Scientist: The target is an ArsR family transcriptional regulator from Bacillota: MDIRELADVFKVLGDPTRLQILTLLNVRDCCVCELVPLFGISQPAVSKHLARLRTVRLVTETRRGQWVFYSINRERLKEVVAAIDPLPGLSGPLKELANRGPAPMCSAEPATGTPAAGTPTAVIKGEVR

The starting minibinder is: MSSFEENFEKAFKEITKDVPDSKKERKGKAMGLTIGIVKSDNPEEAEKMMEIGEKIARKVIKRS

Here is the predicted structure of the unmutated complex.
């Protein structure tokens, strides 16, 4: 994967909605119908986001019986991270991060105390009208 | 600044050199999330990496 492909991937992922879709698919596969109510946007809008993610092969469509599921493409994501590795100065730190788990020295400012390990703050997210 | 932060910053600058500042932060989040998903099976750790990527992106934007 060259730098132009890499830039295209992050152009697609540089969107708040598509980032959240990928976060959800990292947890489990989903149908479009399950994704629509989570975002408070139209089904055509969700489908367009999924199409953009499919264009750069970050998600795959799998048919299971009558249902169509979207899955995260982990092999593609591994290719993306490996392409970041060949850039000068990345190889070592990525391996260290993988081996150390959550590092305290990467202390973000958890002043808000991100309380939910994956639990959405319903009030804030429930601002859906 | 850790060597990870320096290396992440170098890659971030290369990937975002033609990107407007208003959109660079989201690219940093995307880089962090991608690394987190590949390096960990724990979605919470992937989200932490997304926050780390956002923080590094903000530092780069501030310096430019």
């Amino acid at each position: 994967m060259d730098i132009r492909e890499l830039a295209d991937v992050f152009k697609v992922l540089g969107d708040p909605t598509r980032l959240q879709i990928l976060t959800l698919l990292n947890v489990r596969d989903c149908c479009v119908c399950e994704l629509v109510p989570l975002f408070g946007i139209s089904q055509p809008a969700v489908s367009k986001h999924l199409a953009r993610l499919r264009t750069v092969r970050l998600v795959t469509e799998t048919r299971r019986g009558q249902w169509v599921f979207y899955s995260i493409n982990r092999e593609r994501l591994k290719e993306v991270v490996a392409a970041i590795d060949p850039l000068p100065g990345l190889s070592g730190p990525l391996k260290e991060l993988a081996n150390r788990g959550p590092a305290p020295m990467c202390s973000a400012e958890p002043a808000t105390g991100t309380p939910a390990a994956g639990t959405p703050t319903a009030v804030i997210k429930g601002e859906v009208r | 600044m850790s060597s990870f932060e320096e290396n992440f910053e170098k890659a971030f600058k290369e990937i975002t050199k033609d990107v407007p500042d208003s959109k660079k932060e989201r690219k940093g989040k995307a880089m962090g999330l991608t690394i987190g998903i590949v390096k960990s099976d724990n979605p919470e750790e992937a989200e932490k990496m997304m926050e780390i990527g956002e923080k590094i992106a903000r530092k780069v934007i501030k310096r430019s």

Where do they meet?

Colleague: The binder's second helix lies against a largely nonpolar target surface that includes F10, L13, L19, L22, L77 and V81, with the first and third helices alongside. Every structure and binding effect here is computed rather than measured.

Scientist: Binder E44, in the third helix, has no steady target contact. With E to Y at position 44, would binding get stronger?

Colleague: No, it is predicted to weaken. Tyrosine finds no lasting partner either, so the contacts don't explain it.

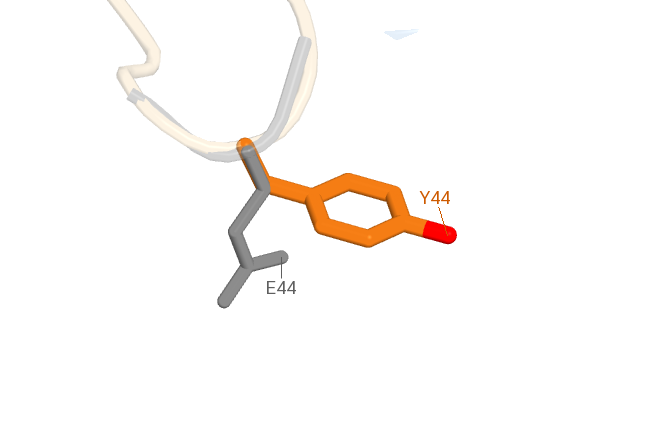
E to Y at position 44, old binder overlaid on the new pose, with the old side chain gray, the new orange, and no target residue (blue elsewhere) near enough to draw. Here and below, any dashes link polar atoms that lie close in one sampled model; only those that persist from model to model count as bonds in the text.

Scientist: Binder E45 grazes target P102. What consequence does E to N at position 45 have?

Colleague: Essentially none is predicted. The pose shifts and asparagine makes no steady contact, suggesting that the light touch matters little.

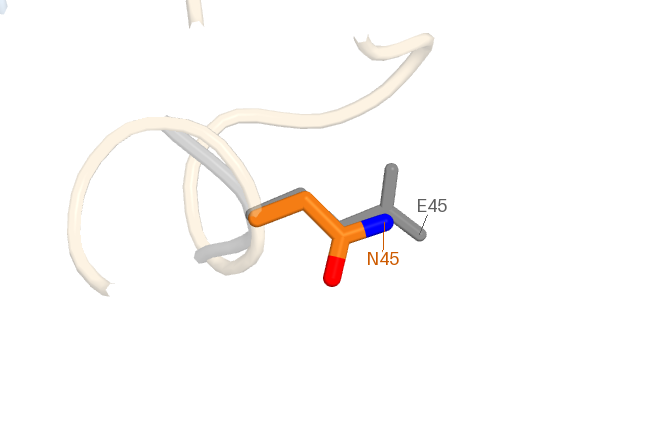
E to N at position 45, old binder overlaid on the new pose, with no target residue in range.

Scientist: In the second helix, V38 rests against target L77, K78 and V81. Does V to L at position 38 improve or worsen binding?

Colleague: It greatly worsens predicted binding, leaving no reliable pose. The longer side chain may not fit there.

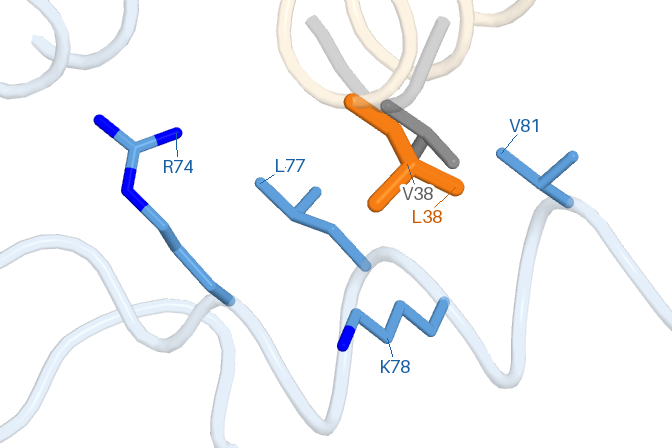
V to L at position 38, with target R74, L77, K78 and V81.

Scientist: Binder L33 meets target L19 and L22. Would L to D at position 33 strengthen binding?

Colleague: No, predicted binding is far weaker, and the binder can't be placed confidently. Burying a charge against leucines is probably costly.

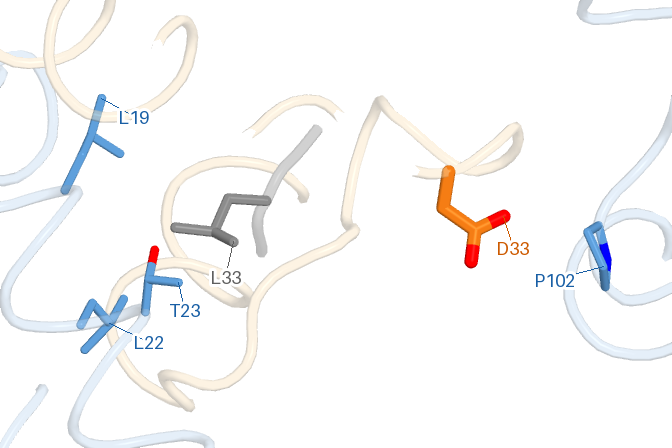
L to D at position 33, overlaid on the earlier pose, with target L19, L22, T23 and P102.

Scientist: In the third helix, E47 leans on target T23. What does E to H at position 47 do?

Colleague: Predicted binding becomes weaker. Histidine doesn't hold that contact, and binder K27 leaves target F10. Either loss could contribute.

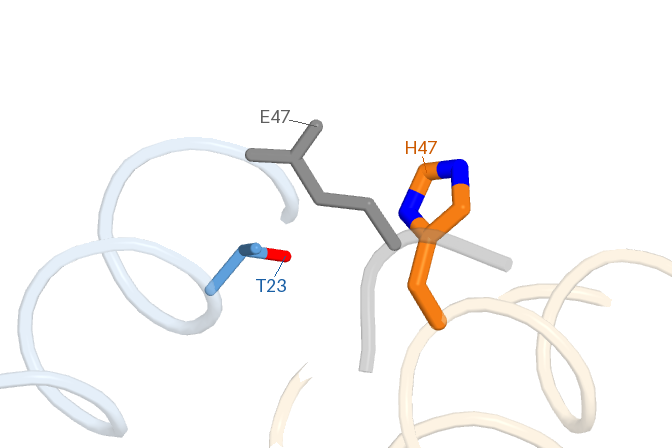
E to H at position 47, with target T23.

Scientist: In the first helix, F8 just brushes target L90. Does F to M at position 8 help or hurt?

Colleague: It is predicted to hurt. Methionine has no steady contact, and in the shifted pose binder N7 and K27 lose target L90 and F10, though binder L33 gains target T23. Perhaps phenylalanine supports the binder's own fold.

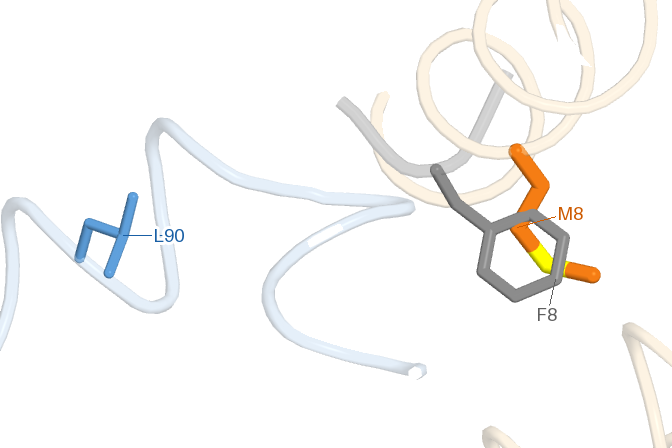
F to M at position 8, with target L90.

Scientist: Binder K39 ends the second helix, against target L94. If it carried K to F at position 39, would the binder hold tighter?

Colleague: No, weaker binding is expected. The ring touches target V81 as well as L94, and the shifted pose adds packing elsewhere, so the contacts don't account for the decline.

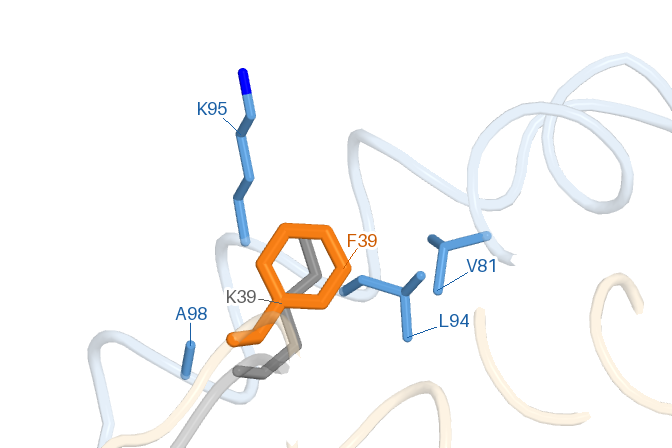
K to F at position 39, with target V81, L94, K95 and A98.

Scientist: Binder A46, in the third helix, skims target N26. What follows from A to L at position 46?

Colleague: Modelled binding weakens. Leucine still only skims N26, while the pose moves and, among other changes, binder P43 loses target V27. The bulk may nudge that helix aside.

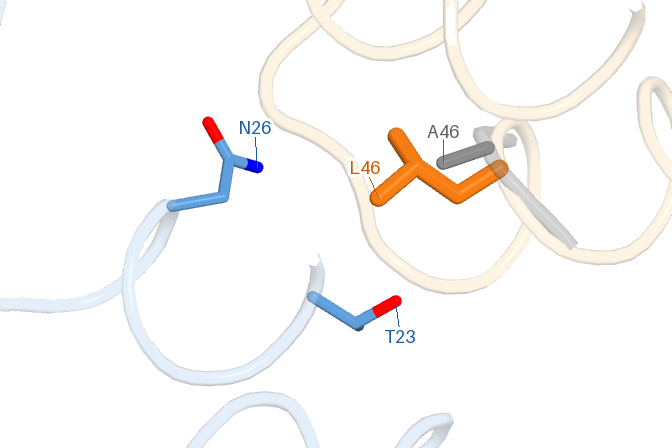
A to L at position 46, old binder overlaid on the new pose, with target T23 and N26.

Scientist: In the second helix, A30 nestles against target F10 and L13. Does A to S at position 30 improve or worsen things?

Colleague: The prediction worsens sharply, with no dependable pose. A hydroxyl probably has nothing to bond with in that nonpolar spot.

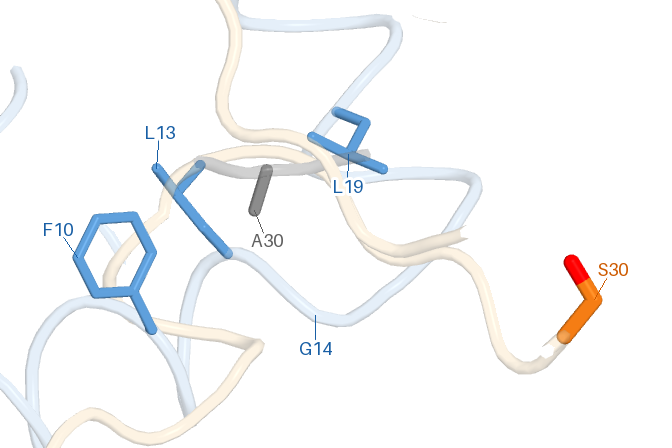
A to S at position 30, overlaid on the earlier pose, with target F10, L13, G14 and L19.

Scientist: Binder K27, a turn earlier, lies on target F10. Would K to Y at position 27 make binding stronger?

Colleague: Yes, it is predicted to, and this candidate becomes the parent sequence. Tyrosine covers target F10 and K11, plausibly because a ring offers more packing surface. The pose also shifts, letting binder K39 hydrogen-bond to the target backbone at D85 and L87.

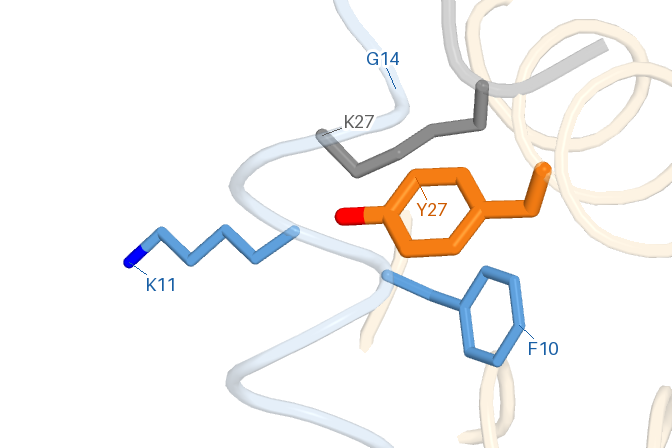
K to Y at position 27, with target F10, K11 and G14.

Scientist: In this parent sequence, first-helix F4 touches target D85 and P93. What consequence does F to H at position 4 have?

Colleague: Little is predicted, so it isn't kept. Histidine hydrogen-bonds to target D85 and the L90 backbone, and contacts L87 and S91. But it leaves P93, and binder I52 loses target L97, so gains and losses may cancel.

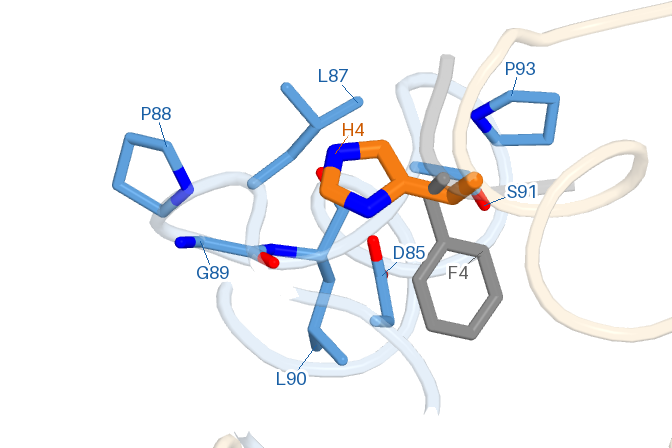
F to H at position 4, with target D85, L87, P88, G89, L90, S91 and P93.

Scientist: Its neighbor S3 has a faint contact with target L87. Is S to E at position 3 better or worse?

Colleague: Neither; the prediction looks neutral. Glutamate settles against L87, perhaps offset by binder N7 losing its hydrogen bond to target D85.

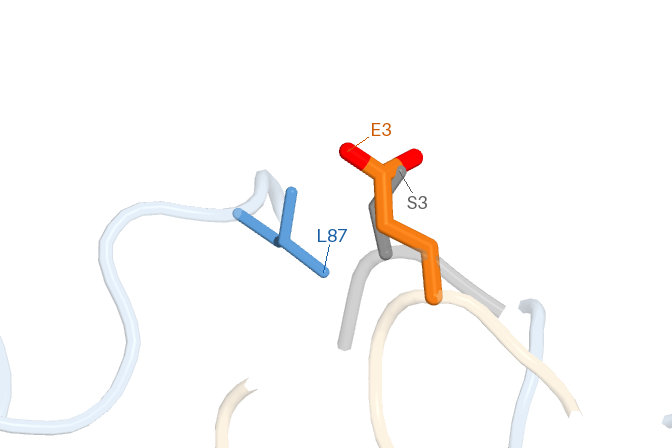
S to E at position 3, with target L87.

Scientist: Binder A30 still faces target F10 and L13. Would A to F at position 30 strengthen binding?

Colleague: No, predicted binding drops steeply and no convincing pose emerges. Together with the serine result, this suggests a space for something both small and nonpolar.

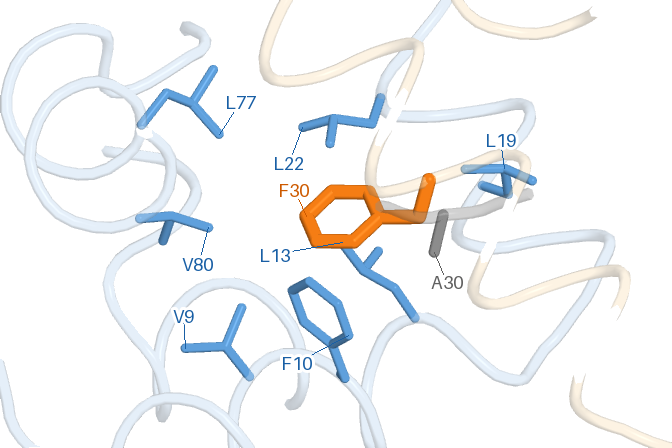
A to F at position 30, with target V9, F10, L13, L19, L22, L77 and V80.

Scientist: Binder F8 now grazes target I84. What effect does F to Y at position 8 have?

Colleague: Computed binding becomes weaker. Tyrosine keeps that light touch, but the pose shifts and binder K39 loses its hydrogen bonds to the target backbone. As with methionine, the effect seems indirect.

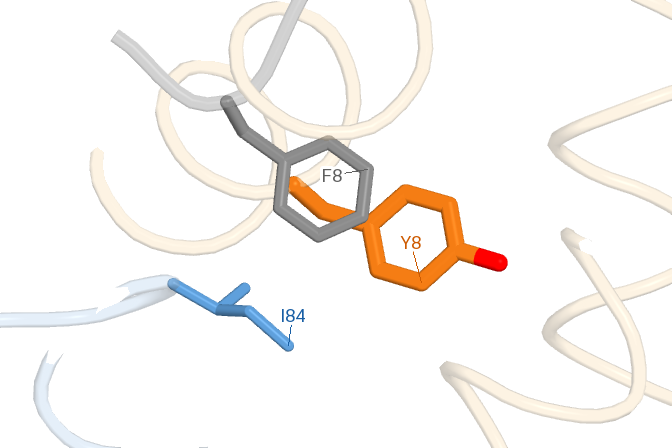
F to Y at position 8, with target I84.

Scientist: Early in the second helix, R26 lies over target G14 and P16. Does R to Y at position 26 improve or worsen binding?

Colleague: It improves predicted binding, and this becomes the parent sequence. Tyrosine keeps both partners, and a flat ring likely suits exposed glycine and proline. The pose shifts too: binder K29 reaches target L19, while some other contacts lapse.

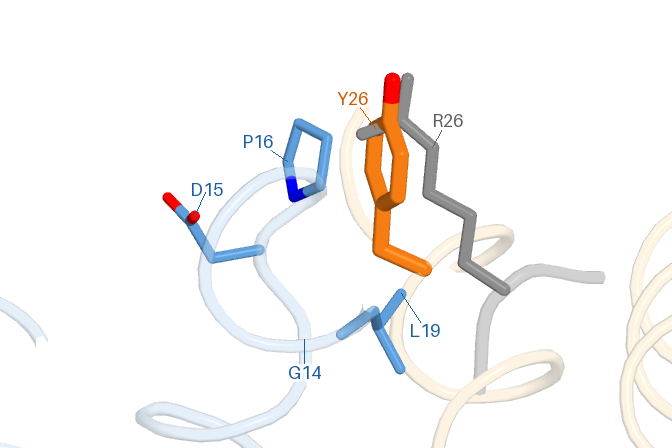
R to Y at position 26, with target G14, D15, P16 and L19.

Scientist: Binder V38 still sits against target L77, K78 and V81. With both tyrosines present, would V to L at position 38 strengthen binding?

Colleague: No, it is predicted to weaken, though less drastically than before. Leucine keeps the same partners in a shifted pose, with added contacts elsewhere. Valine's compact shape apparently fits better in both backgrounds.

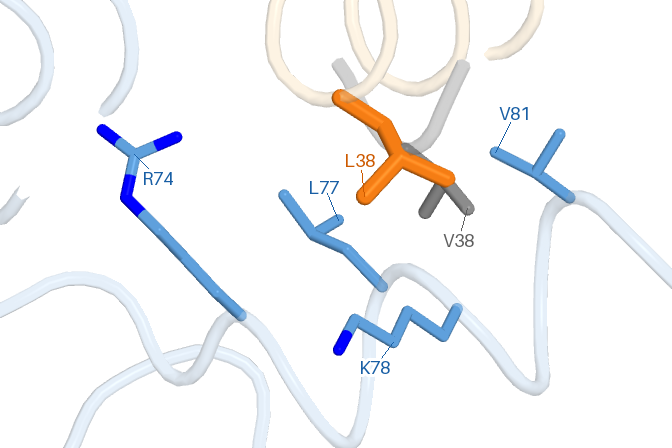
V to L at position 38 in the newer parent sequence, with target R74, L77, K78 and V81.

Scientist: In the first helix, A11 contacts target I84. What consequence does A to S at position 11 have?

Colleague: Predicted binding is about unchanged, and the mutation isn't kept. The pose shifts, and serine retains I84 while hydrogen-bonding to its backbone. That bond may merely repay the cost of taking a hydroxyl out of water.

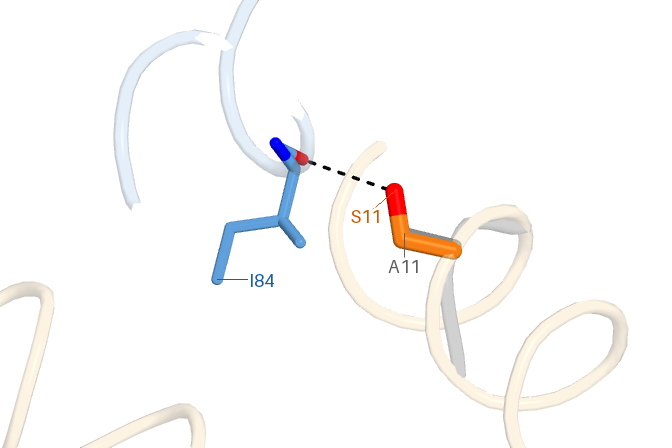
A to S at position 11, old binder overlaid on the new pose, with target I84.

Scientist: Which candidate comes out best?

Colleague: The one combining K to Y at position 27 with R to Y at position 26. It has a confidently modelled interface and far stronger predicted binding than the start: MSSFEENFEKAFKEITKDVPDSKKEYYGKAMGLTIGIVKSDNPEEAEKMMEIGEKIARKVIKRS

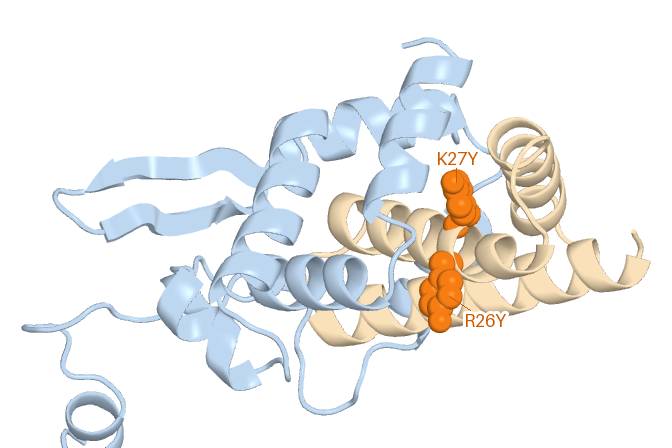
The final complex, with the target pale blue, the binder pale orange and the changed side chains as orange spheres.

Scientist: So what does this target want from a binder?

Colleague: The predictions favor a largely nonpolar face on the binder's second helix. That means tyrosines at 26 and 27, over target G14, P16, F10 and K11, and a small alanine at 30 against target F10 and L13. They also favor leucine at 33 beside target L22 and T23, and compact valine at 38 against target L77, K78 and V81. Binder M31, T34, I35 and I37 complete that face, though they are untested.

Around it, they favor keeping binder F8, E47 and K39, which forms a salt bridge with target D85 in the final model. They disfavor a hydroxyl or a ring at 30, aspartate at 33, extra length at 38, and tyrosine at 44 or leucine at 46. New hydrogen bonds from positions 4 and 11 bring no clear predicted gain.